Nanobody variants against a Corynebacterium haloacid dehalogenase

Target, haloacid dehalogenase: MKLLVDLPGTLVRTPRDARDRALLQAAGIYDVASEQAQKFWQVFAGLRPAYFSGDLGDQRFWQQMIARVGLDDCDIAEAIAADTNPSNHLDTEVWGCIDSLLDAGMSVGGTANCPLSQAQNLRSQHPQFAELDALVLSCDIGVALPDERMLEVAADAIGGSVRETMFISTNEGHLAAAAELGMCARLYLGVGQLCELVDQVSR

Starting nanobody, numbered sequentially: QLQLVESGGGLVQAGGSMRLSCAASGFFSRQILGWHRQAPGKQRELVAKIDGGSPDYDDSVKGRFTISRDNTKNTVYLQMNSLKVEDTAVYYCAATFNLAFRSVTYWGQGTQVTVSS

Here is the predicted structure of the unmutated complex.
Amino acid sequence: MKLLVDLPGTLVRTPRDARDRALLQAAGIYDVASEQAQKFWQVFAGLRPAYFSGDLGDQRFWQQMIARVGLDDCDIAEAIAADTNPSNHLDTEVWGCIDSLLDAGMSVGGTANCPLSQAQNLRSQHPQFAELDALVLSCDIGVALPDERMLEVAADAIGGSVRETMFISTNEGHLAAAAELGMCARLYLGVGQLCELVDQVSR
Amino acid sequence: QLQLVESGGGLVQAGGSMRLSCAASGFFSRQILGWHRQAPGKQRELVAKIDGGSPDYDDSVKGRFTISRDNTKNTVYLQMNSLKVEDTAVYYCAATFNLAFRSVTYWGQGTQVTVSS
């Protein structure tokens, strides 16, 4: 058995409520219940696939956000900063379990949807991720989860088939994509779940 | 699964021209596409690659070979001109993803190119 870990919400934490407030503030939207806020999130969701695939860079993504939503006071630099830092919150307990699995001879890789600038930050801030058998980032391959092709590349990169692979994620859409491929898809329940896996492979 | 299928190989006289094609299922916009070749008794060697529209060539084929890609057809081409007997080899299409800390390369099955004197 081989393991893929979807980094957002597992190994790398994103404080979602604080991020969402910072994004609206950077966009100049102060009423979270307004029609403009609703339009912001609609356009944001629609542009994310191209941003995560790397087809849109940071400036182009926010320029399109400004144009399509009609933002008058958007601070692009603040918006980028508010959006980009899941890599700033490494969960060291989760990493400890992953490192123990690698030491036991298990193949372990990671996946993440992230834009190009965030991928650069993640690689530079967390050089220990080079110990993973692979780290597959959406912008590096040009497709993003829940696209099944991202998971196929990730399974190949850790030297396995989809049938040999467990995929752990907090994202229901990502888990559904893994299950469709025939992976063992598992909702992340916390570090204790990984500790149990460490105990199993150490026997 | 990404699959690569080469076509266009065969027999050609020295000084002649030939065009190889590689059709790829499920192409992504970020892969590096390339052609490698393996002559009898030799190691597989890079011939040409194209990264986002920027071609790069082995010195032995510069000025004679041209790599190109058509993203609408998910196809990469190798135009081979002024062919020499030394170009005789099995030619393999390759697609490489540069991941954060390593790369993954997918290979076609190969197509024979034979250059006769």

Nothing here is measured in the lab; all structures and effects on binding are computed predictions.

The first design is A100Q, in CDR3. Ala100 rests against target Arg123 and Leu135 and pairs its backbone with that of Leu135. A100Q: no predicted change in binding. Gln100 touches target Leu135, Leu137 and Asp140 and hydrogen-bonds to Asp140. This may offset the loss of the backbone pairing and of nearby packing, including binder Leu99 against target Val136.

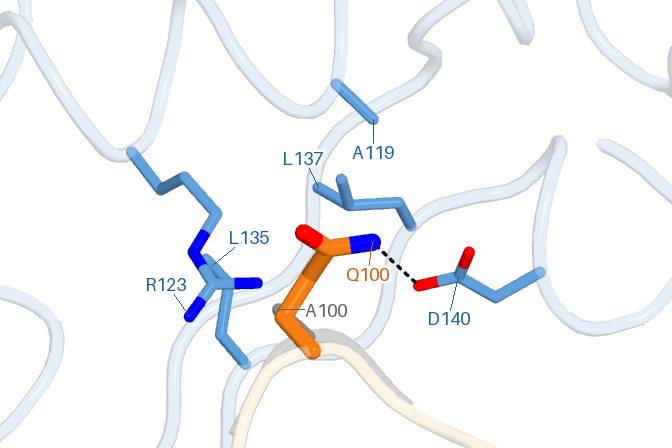
A100Q, with the old side chain gray, the new one orange, and target residues including Arg123, Leu135 and Asp140 blue. Throughout, dashed lines are the polar contacts of just the one model drawn; the text goes by what most predictions agree on, which may be fewer bonds.

F28Y alters a CDR1 ring that lies against target Val143, Arg149 and Val153. Swapping it in is predicted to leave an equally good binder. Tyr28 touches target Gly142 and Val143, which suggests that the ring's contacts with Arg149 and Val153 are dispensable.

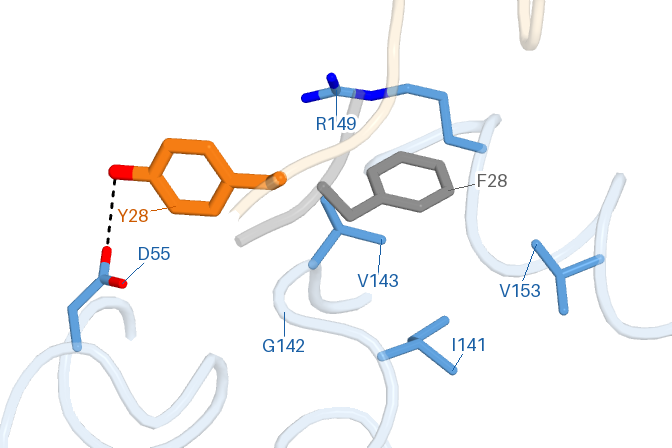
F28Y near target Gly142, Val143, Arg149 and Val153.

R30Y replaces a CDR1 arginine that hydrogen-bonds to the target backbone at Gly54 and Cys139, forms a salt bridge with Asp55 and lies along Asp140 to Gly142. With R30Y, the binder is expected to bind less tightly. Tyr30 hydrogen-bonds to target Asp55 and still touches Ile141 and Gly142, but its rigid ring probably cannot reproduce arginine's bonds to the backbone.

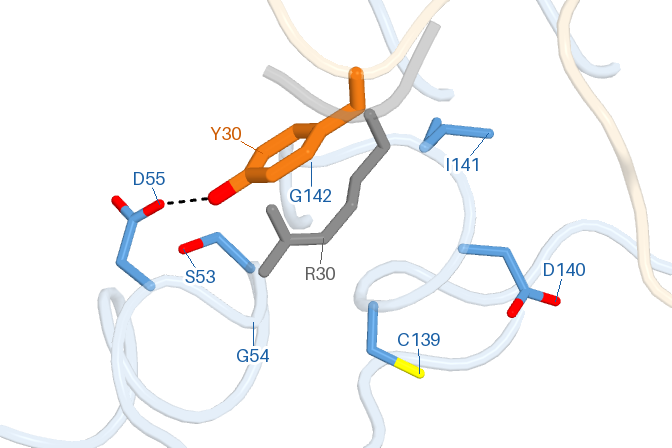
R30Y near target Gly54, Asp55 and Cys139 to Gly142.

A100Y puts a ring where alanine meets target Arg123 and Leu135. The prediction: a worse binder. Tyr100 touches only Arg123, and binder Leu99 leaves target Val136. Glutamine causes similar losses, but tyrosine seems to offer nothing in return.

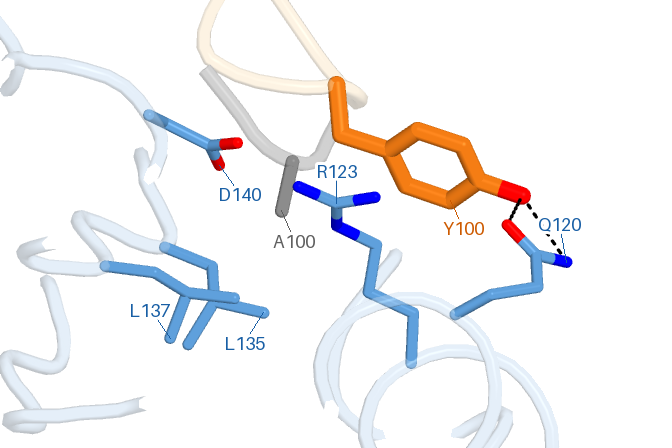
A100Y near target Arg123, Leu135 and Asp140.

F101Y+R102S changes two CDR3 neighbors. Phe101 sits among target Arg123, Phe129, Ala130 and Leu135, while Arg102 touches target Ala134 and hydrogen-bonds to the Ala157 backbone. Swapping in the pair gives a stronger predicted binder, which becomes the parent sequence. Tyr101 keeps the same partners, and Ser102 only grazes target Asp133 and Ala134. The contacts do not explain the gain, and neither mutation can be credited alone.

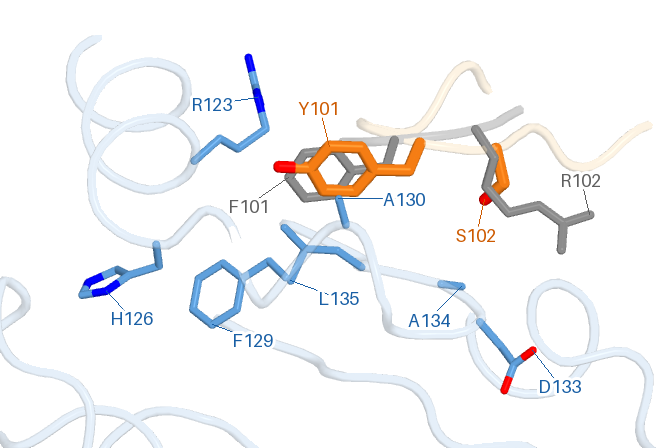
F101Y+R102S near target Arg123, Phe129, Ala130 and Asp133 to Leu135.

L99A shortens the CDR3 leucine that covers target Val136. With L99A, the binder is expected to bind far less tightly. Ala99 hardly reaches target Leu135 and Val136, although binder Ala100 regains its backbone bond to Leu135. Lost hydrophobic burial is the likely cost, though A100Q suggests that the Val136 contact is not the whole explanation.

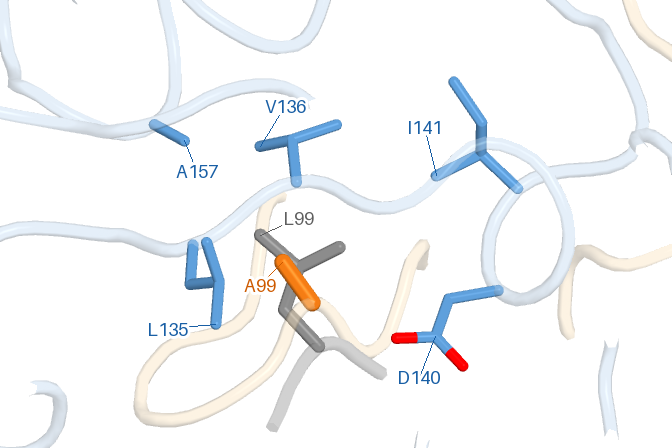
L99A near target Leu135, Val136 and Ile141.

F97Y+Y101H changes two CDR3 rings: Phe97, on target Ile141, and Tyr101, among target Arg123, Phe129, Ala130 and Leu135. The computed result: a worse binder. Tyr97 adds target Val153, while His101 keeps only Ala130. The smaller, more polar histidine may fill its site poorly, but neither mutation is tested separately.

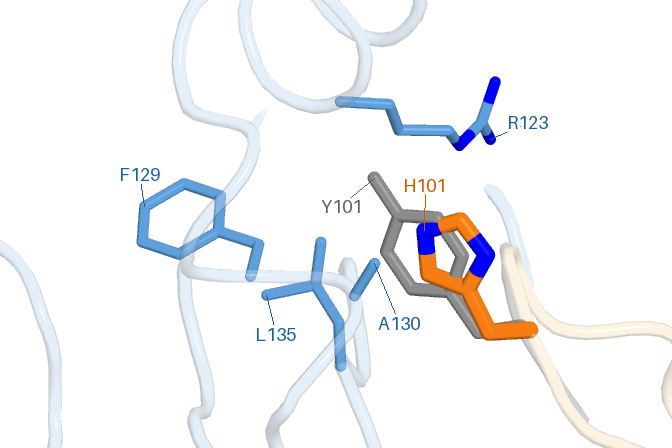
Y101H near target Arg123, Phe129, Ala130 and Leu135.

V104L lengthens a CDR3 side chain that touches target Asp156 and Ala157. Swapping it in is predicted to strengthen binding, and it joins the parent sequence. Leu104 has the same partners, so any explanation is tentative, but it may fit more snugly against this target helix.

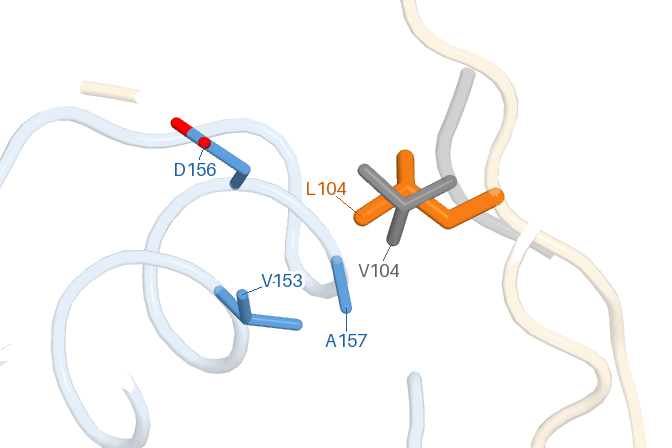
V104L near target Val153, Asp156 and Ala157.

R30S removes the arginine that now hydrogen-bonds to the target backbone at Cys139 and Ile141 and lies along Asp140 to Gly142. With R30S, binding is expected to be much weaker. Ser30 holds only target Ile141, and binder Phe27, Phe28 and Ser29 lose contacts too. The long side chain may help position the whole of CDR1.

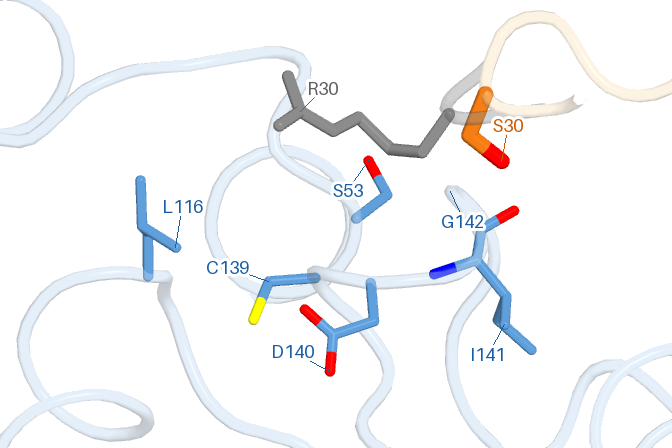
R30S near target Cys139 to Gly142.

R30N offers an amide to that same stretch of target, Cys139 to Gly142. The modelled outcome: a worse binder. Asn30 keeps the bond to target Cys139 and touches Ile141 and Gly142, but binder Phe27 and Ser29 lose their hydrogen bonds. Preserving more of arginine's contacts probably makes it less costly than serine.

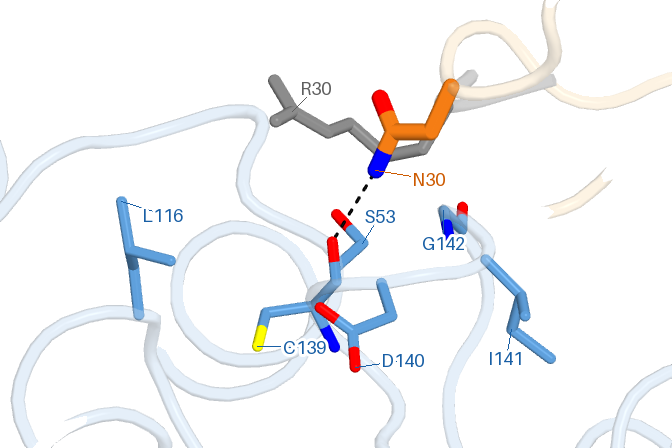
R30N near target Cys139, Ile141 and Gly142.

A100D adds a charge where alanine touches target Arg123 and Leu135 and, in the current parent sequence, bonds through its backbone to Asp140. Swapping it in is predicted to leave a far weaker binder. The complex cannot be modelled reliably, so the new contacts are unknown. Repulsion from target Asp140 is a plausible cause.

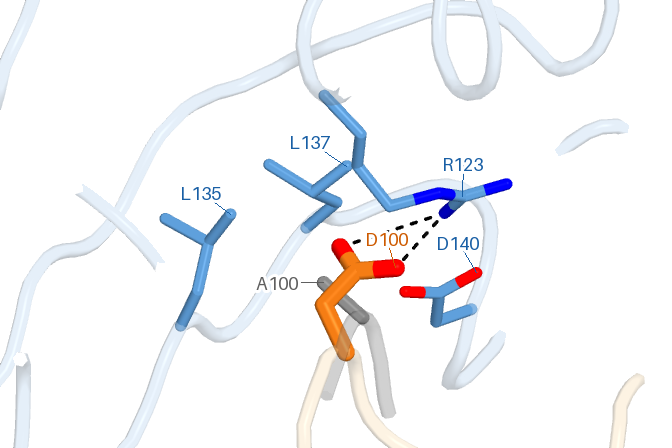
A100D with target Arg123, Leu135, Leu137 and Asp140.

F28T removes the ring lying against target Ile141, Val143, Arg149 and Val153. With F28T, the binder is expected to bind more tightly, and the mutation is carried forward. Binder Thr28 and Gln31 now hydrogen-bond to the target backbone at Ile141, and binder Arg30 does so at Ser53. The backbone of binder Gly26 bonds to target Arg149, while binder Gln1, Phe27 and Ser29 lose hydrogen bonds. The small polar residue apparently lets CDR1 settle into a more favorable network.

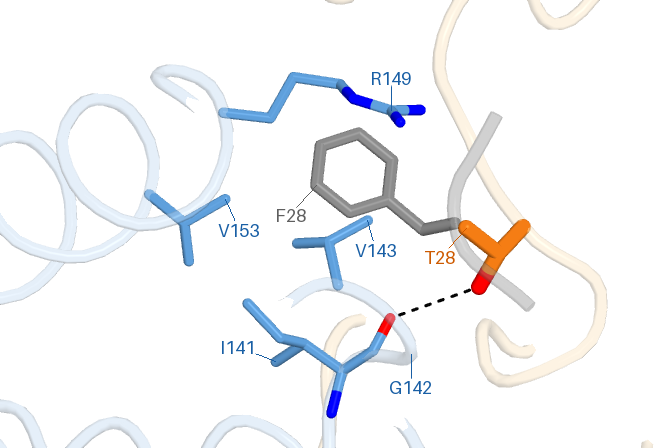
F28T near target Ile141, Val143, Arg149 and Val153.

Y106G deletes a CDR3 side chain that leans on target Asp156 and hydrogen-bonds to it. The prediction: a far worse binder. Gly106 makes no lasting contact, binder Gly26 and Gln31 lose their new bonds, and Leu104 parts from target Val153. A side chain here may brace the wider interface, which flexible glycine would loosen.

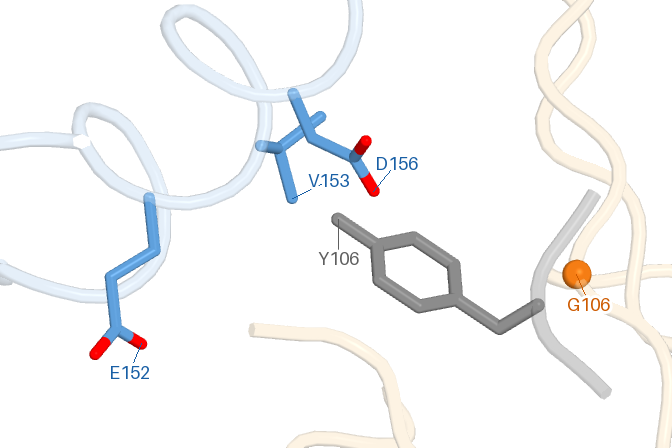
Y106G near target Glu152, Val153 and Asp156.

G26E+R30T changes CDR1, where the Gly26 backbone bonds to target Arg149 and Arg30 bonds to the target backbone at Ser53 and Cys139. Swapping in both is predicted to weaken binding greatly. Glu26 forms a salt bridge with target Arg149, and Thr30 bonds to the target backbone at Asp140 and Ile141. However, the binder shifts, losing contacts at its Gln31, Leu99 and Ala100. The other position 30 variants point to arginine's removal as a cause, though Glu26 may contribute.

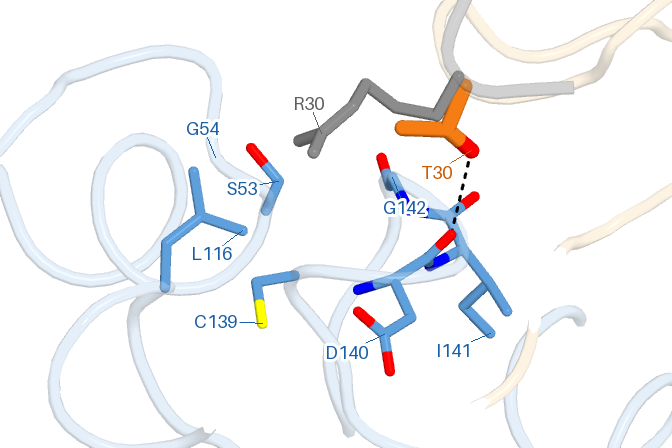
R30T near target Ser53 and Cys139 to Gly142.

N98S+Y106K changes CDR3, where Asn98 only brushes target Asp140 and Ile141 and Tyr106 holds target Asp156. With this pair, the binder is expected to bind about as tightly, and the parent sequence stays. Ser98 remains marginal, while Lys106 forms a salt bridge with Asp156 that may stand in for tyrosine's hydrogen bond. Binder Leu2 also picks up target Glu152, and Arg30 leaves target Gly142.

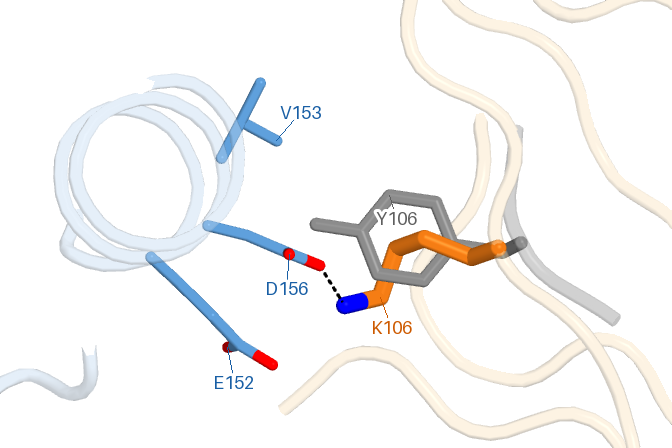
Y106K near target Glu152, Val153 and Asp156.

The best design is F28T+F101Y+R102S+V104L. Its interface is modelled with confidence, and it is predicted to bind far better than the starting nanobody.

Final sequence: QLQLVESGGGLVQAGGSMRLSCAASGFTSRQILGWHRQAPGKQRELVAKIDGGSPDYDDSVKGRFTISRDNTKNTVYLQMNSLKVEDTAVYYCAATFNLAYSSLTYWGQGTQVTVSS

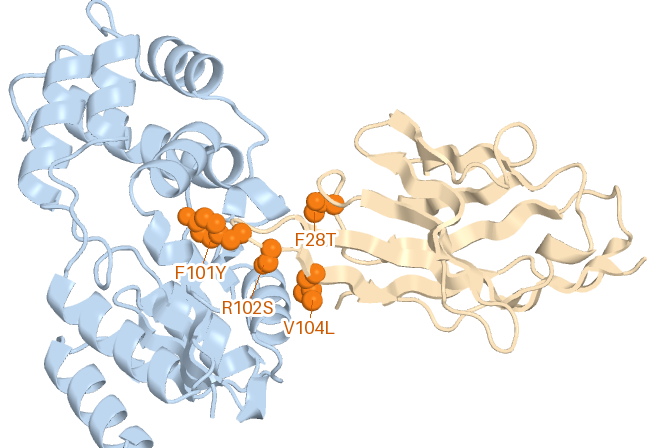
The final complex, with the target pale blue, the binder pale orange and the side chains of F28T+F101Y+R102S+V104L as orange spheres.

The predictions favor a CDR1 that hydrogen-bonds to the target backbone around Ser53, Cys139 and Ile141. Binder position 30 does best with arginine, and position 28 prefers small, polar threonine to an aromatic ring. In CDR3 they favor Leu99 over target Val136, a compact Ala100 beside target Leu135, and a large aromatic at 101 against target Arg123, Phe129 and Ala130, best seen as Tyr101 together with Ser102. The target helix from Val153 to Ala157 suits leucine at binder position 104 and a partner for its Asp156 at position 106, either tyrosine or possibly lysine. The changes to avoid in the binder are replacing Arg30, trimming Leu99 to alanine or Tyr106 to glycine, putting aspartate or tyrosine at 100, and combining Tyr97 with His101.